# Reading a Helical Binder Against the ATP Synthase Epsilon Chain

The target is the epsilon chain of chloroplast ATP synthase, the enzyme that makes ATP in photosynthesis. The structures and outcomes below were all computed, and nothing was measured.

Target sequence: MSIHISIIAPDRTVWDANAEEVILPSSTGQLGILKGHAPLLTALDIGVMRVRVDRDWTPIVLLGGFAEIENDELTILVNGAEEASQIDRDQAQRDLEEMTVKFNEATTNKERIEATQNLRKARARLQAVSA

Starting binder sequence: SEEELEEFRELMREYKEYVKLFSEKPNKALYKEEIRKDSQEFIKLFQEFINGEKDAEETIEKMREVIRRIRKLVEELEKLEQ

In silico complex, binder last:
């Protein structure tokens, strides 16, 4: 029993495989997808997607985008994606600390918007490598 | 409306198709920043449409414009192959 997943970034297909369960960082909360899910279109937050094959869960950081499920085809279009296996935990922790400082130092609206997005990215990357 | 939702789904299919075509071009690096910017704009417009933040017809038209720009990038890369 599987669904087909396509994760597409601006310049490449990041992931193309079958899975049994997917948990998405939807803008309204965590969204679970299994075979037979009703058609749905949703926006995605910067956060961690989790994909299950058998008993194995794979965390994938998504940098915002959208998802469509229909006829057991899950299409995810994102600004960027990163598998947890490619993330160094100590670097993610240092990046989070650095982005927290930049967030606290931001003074213009543009700087605050950028710092907020970078902070969310850093949190998601650390979350993906923290069991 | 149902007509607007169907048109939106068609735009999503076109976007996926053209981004895939772009990714297969040998000279794609020449337009890396352009495809990144266009794709980010398309995703932003999608979010505005699904969240009901702006007029649906205006948002759909802007999405068509983005797809036309991406198609043009693919066409430029195809010219370099000839």
């Amino acid at each position: 029993m599987s669904i087909h997943i396509s994760i597409i970034a601006p310049d490449r297909t990041v992931w193309d495989a079958n899975a049994e369960e997917v948990i998405l960082p939807s803008s309204t909360g965590q969204l679970g997808i299994l075979k037979g899910h009703a058609p749905l279109l949703t926006a995605l937050d910067i956060g961690v997607m989790r994909v299950r094959v058998d008993r194995d869960w794979t965390p994938i950081v998504l940098l915002g985008g959208f998802a469509e499920i229909e006829n057991d085809e899950l299409t995810i279009l994102v600004n960027g994606a990163e598998e947890a296996s490619q993330i160094d935990r100590d670097q993610a922790q240092r990046d989070l600390e650095e982005m927290t400082v930049k967030f606290n130092e931001a003074t213009t609206n543009k700087e605050r918007i950028e710092a907020t997005q970078n902070l969310r990215k850093a949190r998601a990357r650390l979350q993906a490598v923290s069991a | 409306s149902e007509e607007e939702l169907e048109e939106f789904r068609e735009l999503m299919r076109e976007y996926k198709e053209y981004v895939k075509l772009f990714s297969e071009k040998p000279n794609k690096a020449l337009y890396k920043e352009e495809i990144r910017k266009d794709s980010q704009e398309f995703i932003k417009l999608f979010q505005e449409f699904i969240n009901g933040e702006k007029d649906a017809e205006e948002t759909i038209e802007k999405m068509r414009e983005v797809i036309r720009r991406i198609r043009k990038l693919v066409e430029e890369l195809e010219k370099l192959e000839q």

The starting binder was a small bundle of three helices. Helices 1 and 2 lay against the target, while helix 3 made none of the contacts. The site mixed several kinds of surface: nonpolar residues (Leu41, Phe66, Leu77, Val78), an acidic pair (Glu68 and Glu70), and a loop edge at Pro10 and Asp11.

On helix 1, Phe8 and Met12 packed against Leu41, and Arg9 formed salt bridges with Glu68 and Glu70. On helix 2, Ile43 lay over Gly65, Phe66, Val78 and Asn79. Phe46 touched Thr42 and Phe66, Ile50 met Ala43, and Gln47 hydrogen-bonded through its side chain to the backbone of Gly65.

Each variant below is compared with the parent, the best design so far.

## Leu5 to Asn, Ser39 to Phe, Gln40 to Lys

Introducing these three swaps into the binder decreased its predicted affinity for the target, so the parent stayed. Ser39 had packed on the target's Pro10, Gln40 had only grazed Asn79, and Leu5 had no steady contact. The model found no reliable placement for the variant, so its new contacts can't be read. Phe39 is far bulkier than serine and lacks its hydroxyl, which may have suited this edge poorly.

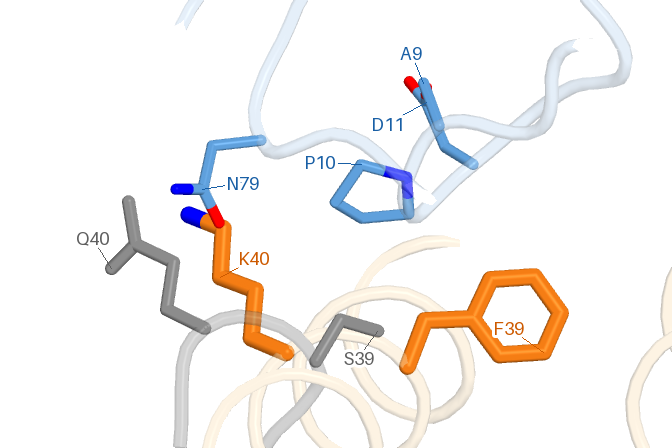
Ser39 to Phe and Gln40 to Lys near target residues Ala9, Pro10, Asp11 and Asn79, with the old side chains gray, the new ones orange and the target blue. Only one of the repeated predictions is pictured each time, with dashes for its possible hydrogen bonds; the text counts only contacts that most of the models share.

## Phe8 to Ile, Arg9 to Val, Ile43 to Val

Consider these three swaps together. Relative to the parent, the predicted affinity was lowered, and the parent was kept. Arg9 had bridged the target's Glu68 and Glu70, Phe8 had packed on Leu41, and Ile43 had covered the Gly65–Phe66 and Val78–Asn79 stretches. Again no trustworthy pose emerged. Valine at position 9 carries no charge to pair with the two acids, a likely part of the loss.

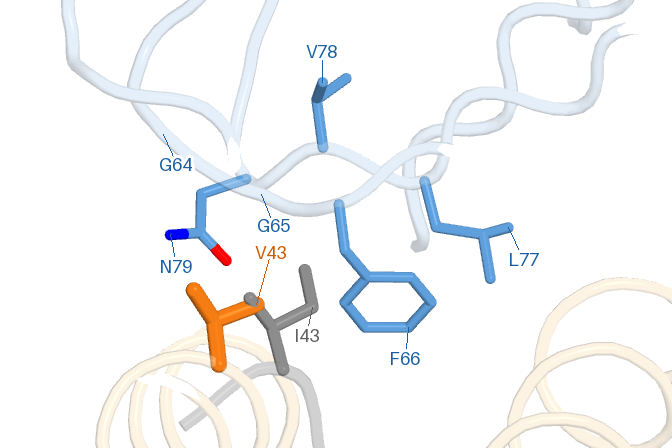
Ile43 to Val beside target residues Gly64, Gly65, Phe66, Leu77, Val78 and Asn79.

## Lys16 to Tyr, Gln40 to Glu, Ile50 to Leu

In this variant, the bond with the target was predicted to be weaker than in the parent, which remained in place. Lys16, on helix 1, had packed on the target's Ile8; on helix 2, Ile50 had touched Ala43 and Gln40 had brushed Asn79. With no dependable pose for the variant, the contacts don't show which swap did the harm.

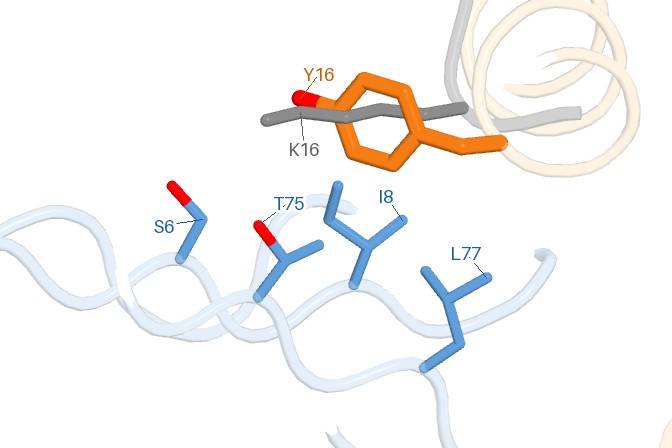
Lys16 to Tyr near target residues Ser6, Ile8, Thr75 and Leu77.

## Phe8 to Val, Tyr15 to Val, Phe46 to Tyr

Per the model, this trio probably lowered affinity for the target, and the parent was retained. Phe8 had packed on the target's Leu41, Tyr15 on Leu77, and Phe46 on Thr42 and Phe66. The variant's pose was too uncertain to interpret. One plausible cost is Tyr46, which brings a polar hydroxyl to a largely nonpolar patch.

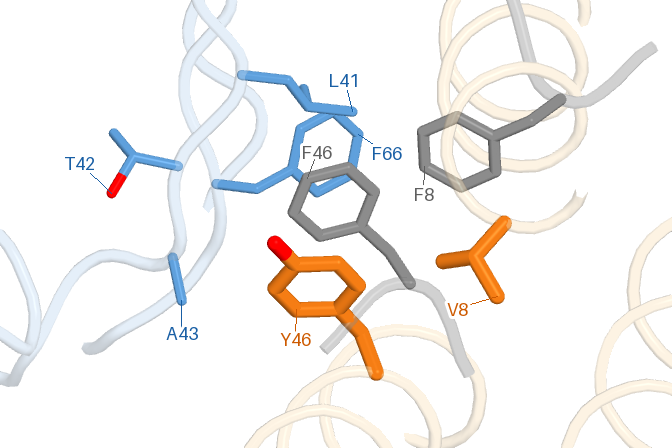
Phe46 to Tyr and Phe8 to Val around target residues Leu41, Thr42, Ala43 and Phe66.

## Arg36 to Val, Phe46 to Met, Ile50 to Leu

With these three swaps on helix 2, the binder was predicted to bind the target more strongly, and the variant became the new parent. Leu50 now packed on the target's Leu41, Thr42 and Phe66, where Ile50 had met Ala43. Met46 kept Phe66 and exchanged Thr42 for Leu77. Val36, like Arg36, barely reached Pro10, and Ile43 lost its touch on Phe66. The broader nonpolar contact at position 50 may have helped, though the swaps weren't separated. Ile50 to Leu had also appeared in the failed Lys16 variant, so its company matters.

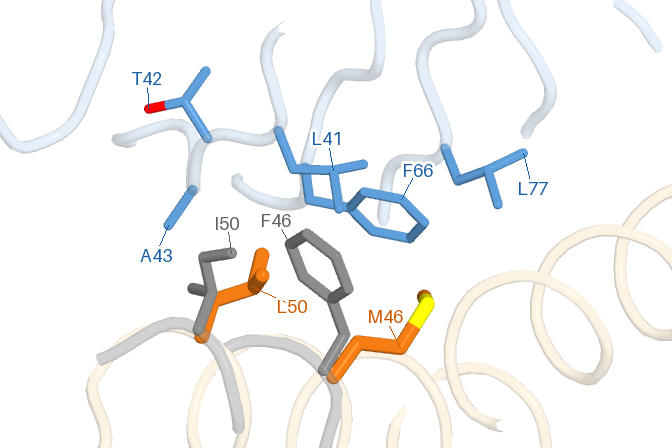
Ile50 to Leu and Phe46 to Met against target residues Leu41, Thr42, Ala43, Phe66 and Leu77.

## Lys32 to Arg, Ile43 to Val, Met46 to Val

Let's talk about this set. It hurt predicted binding to the target, so the parent stood. Arg32 gained a salt bridge with the target's Asp11, which Lys32 had barely touched. Meanwhile Val43 lost Val78, and Val46 lost Leu77. Both valines are smaller than the residues they replaced, and the lost nonpolar contact may have outweighed the new charge pair.

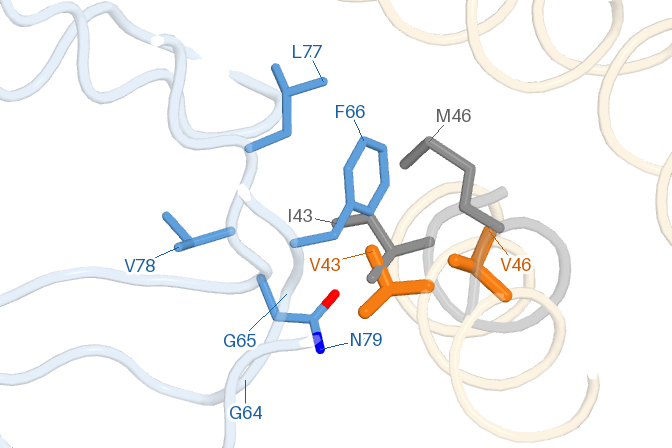
Ile43 to Val and Met46 to Val near target residues Gly64, Gly65, Phe66, Leu77, Val78 and Asn79.

## Glu7 to Lys, Met12 to Ile, Thr59 to Ala

Introducing these swaps increased the binder's predicted affinity for the target by a large margin, giving a new parent. Positions 7 and 59 had no steady target contact before or after. Ile12 kept Phe66 and Glu68 but gave up Leu41 and Leu77. Nearby, the unchanged Arg9 gained packing on Glu68 and Glu70 and a salt bridge with Glu70. That opposite-charge pairing may explain part of the gain, but no single swap can claim it.

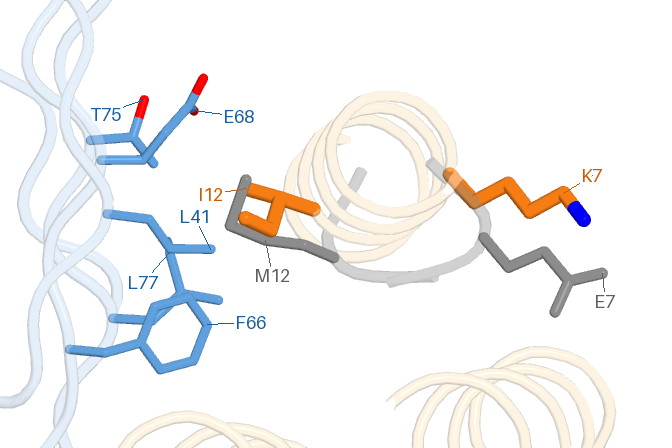
Met12 to Ile and Glu7 to Lys near target residues Leu41, Phe66, Glu68, Thr75 and Leu77.

## Tyr15 to Leu, Ile35 to Met, Leu73 to Ile

Consider this trio next. Relative to the parent, its predicted affinity was raised, and it was carried forward as the new parent. Leu15 kept the target's Leu77 but lost Ile8. Met35 packed on Asp11, which Ile35 had barely met, and unchanged Val36 and Gln40 settled onto Asp11 and Pro10. Position 73, on helix 3, touched nothing on the target. The fuller contact at the loop edge may have contributed.

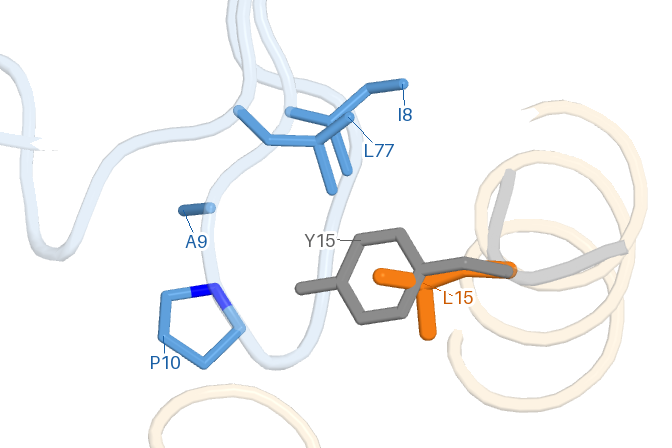
Tyr15 to Leu near target residues Ile8, Ala9, Pro10 and Leu77.

## Ile43 to Ala, Leu50 to Gln, Asn51 to Asp

In this variant, the bond with the target was predicted to be much weaker than in the parent, which was kept. Ile43 had spanned the target's Gly65, Phe66, Leu77, Val78 and Asn79; Leu50 had packed on Leu41, Thr42 and Ala43. No confident placement survived. Alanine is small and glutamine polar, so the two swaps probably stripped nonpolar contact from the middle of helix 2.

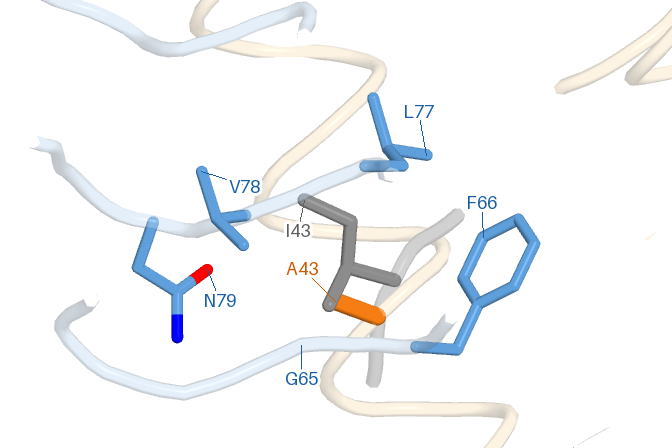
Ile43 to Ala facing target residues Gly65, Phe66, Leu77, Val78 and Asn79.

## Phe8 to Val, Val19 to Glu, Ile43 to Trp

Per the model, this combination probably lowers affinity for the target by a large margin, so the parent held. The whole pose shifted. Val8 packed on the target's Leu41 and Phe66, but Trp43 kept only Val78 and Asn79, and Arg9 lost its salt bridge with Glu70. Glu19 hydrogen-bonded to Ser6 yet sat near Asp16. Those like charges would be expected to repel, one possible cost among several.

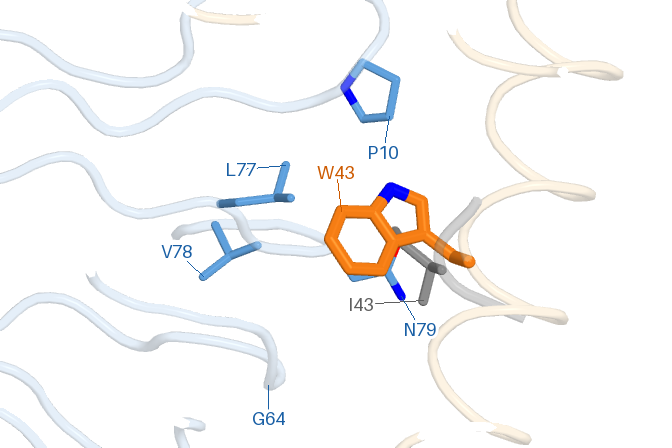
Ile43 to Trp near target residues Pro10, Gly64, Leu77, Val78 and Asn79, with the old binder laid onto the new pose.

## Phe22 to Tyr, Gln40 to Phe, Leu50 to Lys

Edited this way, the binder was predicted to bind the target far less strongly, and the parent remained. Tyr22 still packed on Asp11, and Phe40 added Asn79 to Pro10. Lys50 kept the target's Ala43 and reached Phe66, but lost Leu41 and Thr42. A charged side chain on this nonpolar patch is a likely penalty. Arg13 also formed salt bridges with Glu68 and Glu70, while Arg9 lost its bridge to Glu68.

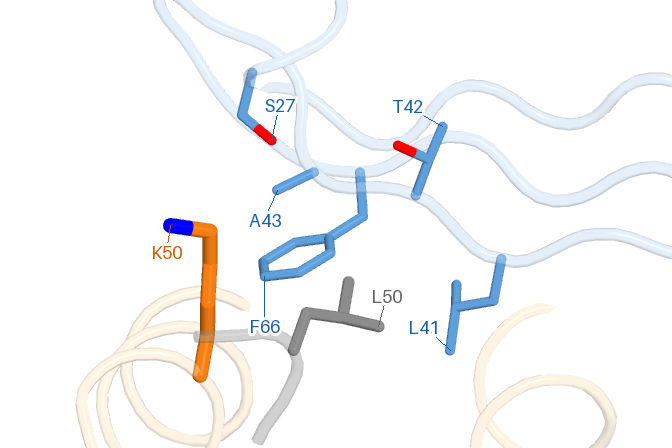
Leu50 to Lys near target residues Ser27, Leu41, Thr42, Ala43 and Phe66.

## Val19 to Arg, Ser39 to Ala, Leu50 to Arg

Let's talk about this trio. It hurt predicted binding badly, and the parent was retained. Arg19's side chain hydrogen-bonded to the backbone of the target's Ala9 and Pro10, and Arg50 formed a salt bridge with Asp45. Ala39, however, lost serine's side-chain hydrogen bond to the backbone of Pro10, and Arg50 gave up Leu41 and Thr42. New polar contacts evidently didn't compensate in the model, perhaps because position 50 faces mostly nonpolar surface.

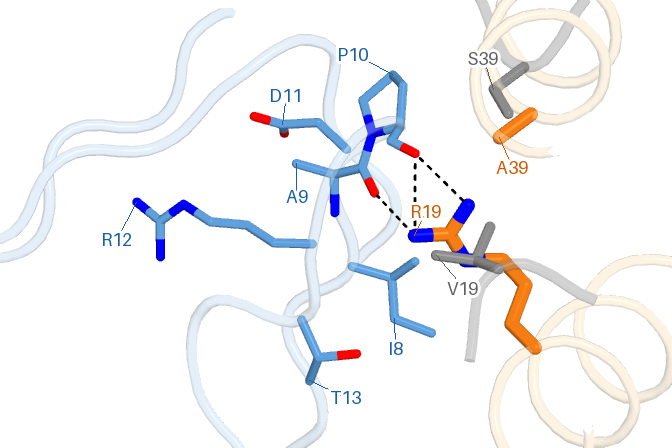
Val19 to Arg and Ser39 to Ala near target residues Ile8, Ala9, Pro10, Asp11, Arg12 and Thr13.

## Arg9 to Ser, Ile43 to Phe, Met46 to Tyr

Introducing these swaps sharply decreased the binder's predicted affinity for the target, leaving the parent in place. Ser9 barely touched Leu41, whereas Arg9 had bridged both Glu68 and Glu70. Phe43 lost Gly65, Tyr46 traded Leu41 for Ala43, and the pose shifted. Lys16 picked up a salt bridge with Glu68, but losing arginine's charge beside two acids probably cost more.

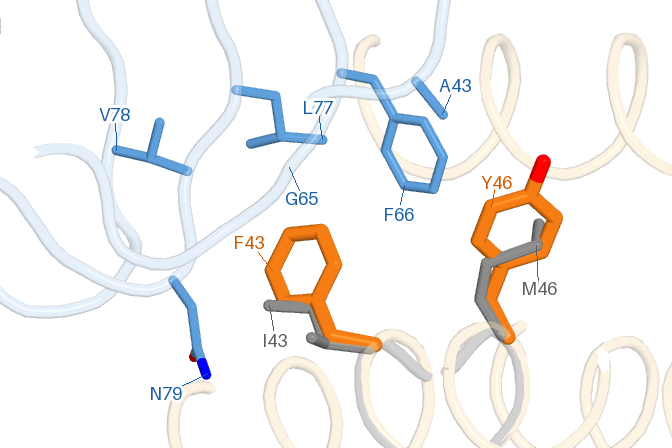
Ile43 to Phe and Met46 to Tyr near target residues Ala43, Gly65, Phe66, Leu77, Val78 and Asn79, with the old binder laid onto the new pose.

## Lys16 to Val, Ser39 to Leu, Ile43 to Gln

Consider these three swaps. Relative to the parent, predicted affinity was lowered by a large margin, and the parent stayed. Val16 lost the hydrogen bond with the target's Ser6, and Leu39 lost the one to Pro10's backbone. Gln43 hydrogen-bonded to Asn79 but gave up Leu77 and Val78. Its polar side chain is probably a poorer match for those nonpolar neighbors.

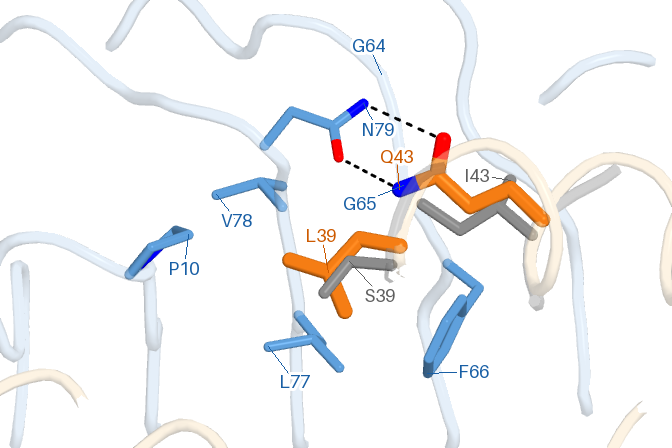
Ile43 to Gln and Ser39 to Leu near target residues Pro10, Gly64, Gly65, Phe66, Leu77, Val78 and Asn79, with the old binder laid onto the new pose.

## Ile43 to Phe, Leu50 to Phe, Asn51 to Arg

In this variant, the bond with the target was predicted to be weaker than in the parent, which was kept. Yet Phe43 held every contact of Ile43, and Phe50 added Phe66 to those of Leu50. Arg51 lost a faint touch on Ala43. Elsewhere, Arg9 lost its salt bridge with Glu68 as Arg13 moved in on the acids, and Ile12 left Phe66. The contacts alone don't settle why the design slipped.

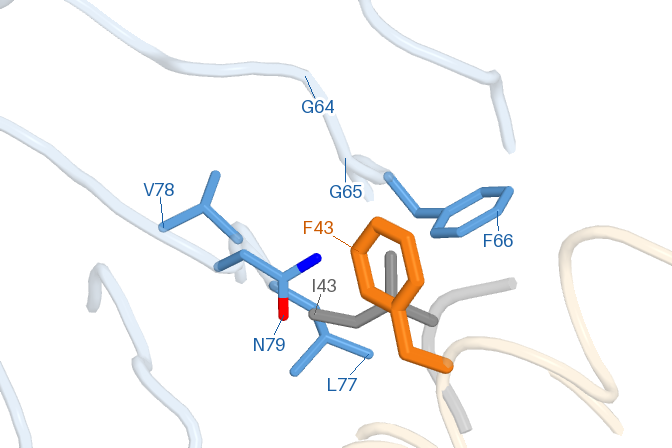
Ile43 to Phe near target residues Gly64, Gly65, Phe66, Leu77, Val78 and Asn79.

## Lys16 to Ser, Val19 to Phe, Ile43 to Val

Per the model, this set probably lowers affinity for the target greatly, so the parent was unchanged. Ser16 barely touched Ile8 and lost the hydrogen bond with Ser6. Phe19 swapped Asp11 and Arg12 for Ala9, and Val43 kept only Gly65 and Phe66. Lys32 also lost its salt bridge with Asp11. The smaller side chains at 16 and 43 probably left contacts unfilled.

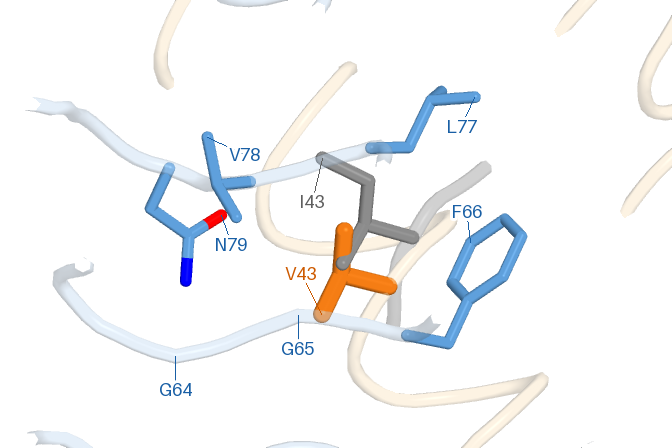
Ile43 to Val near target residues Gly64, Gly65, Phe66, Leu77, Val78 and Asn79.

## The final design

The overall best was the variant with Tyr15 to Leu, Ile35 to Met and Leu73 to Ile, built on the two earlier improvements. It was predicted to bind far better than the starting design, with a confident modelled interface.

Final binder sequence: SEEELEKFRELIRELKEYVKLFSEKPNKALYKEEMVKDSQEFIKLMQEFLNGEKDAEEAIEKMREVIRRIRKIVEELEKLEQ

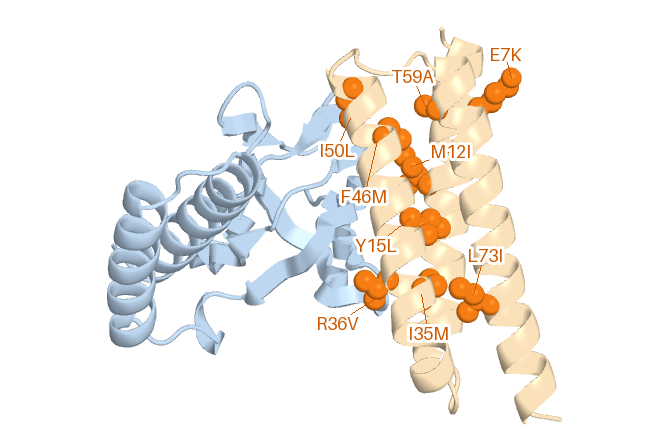
The whole final complex, with the target in pale blue, the binder in pale orange, and the side chains that differ from the start as orange spheres.

## What this target wants from a binder

The predictions favor a nonpolar center on helix 2. Isoleucine at 43 was never bettered: valine, alanine, tryptophan, phenylalanine and glutamine all came in losing sets. Position 50 seems to want leucine, and glutamine, lysine, arginine and phenylalanine there all accompanied losses. Methionine at 46 belonged to an improvement, while tyrosine and valine did not.

On helix 1, the predictions favor arginine at 9, facing Glu68 and Glu70; variants with valine or serine there fared worse. Leucine at 15 and isoleucine at 12 arrived with gains. Lysine at 16 and valine at 19 outlasted every replacement tried.

At the loop edge, serine at 39 suits Pro10, and Lys32 can pair with Asp11. It seems wise to avoid charge at position 50, acid at 19 near Asp16, and undersized or polar residues at 43. Because every variant combined several swaps, these are leanings about positions, not isolated effects.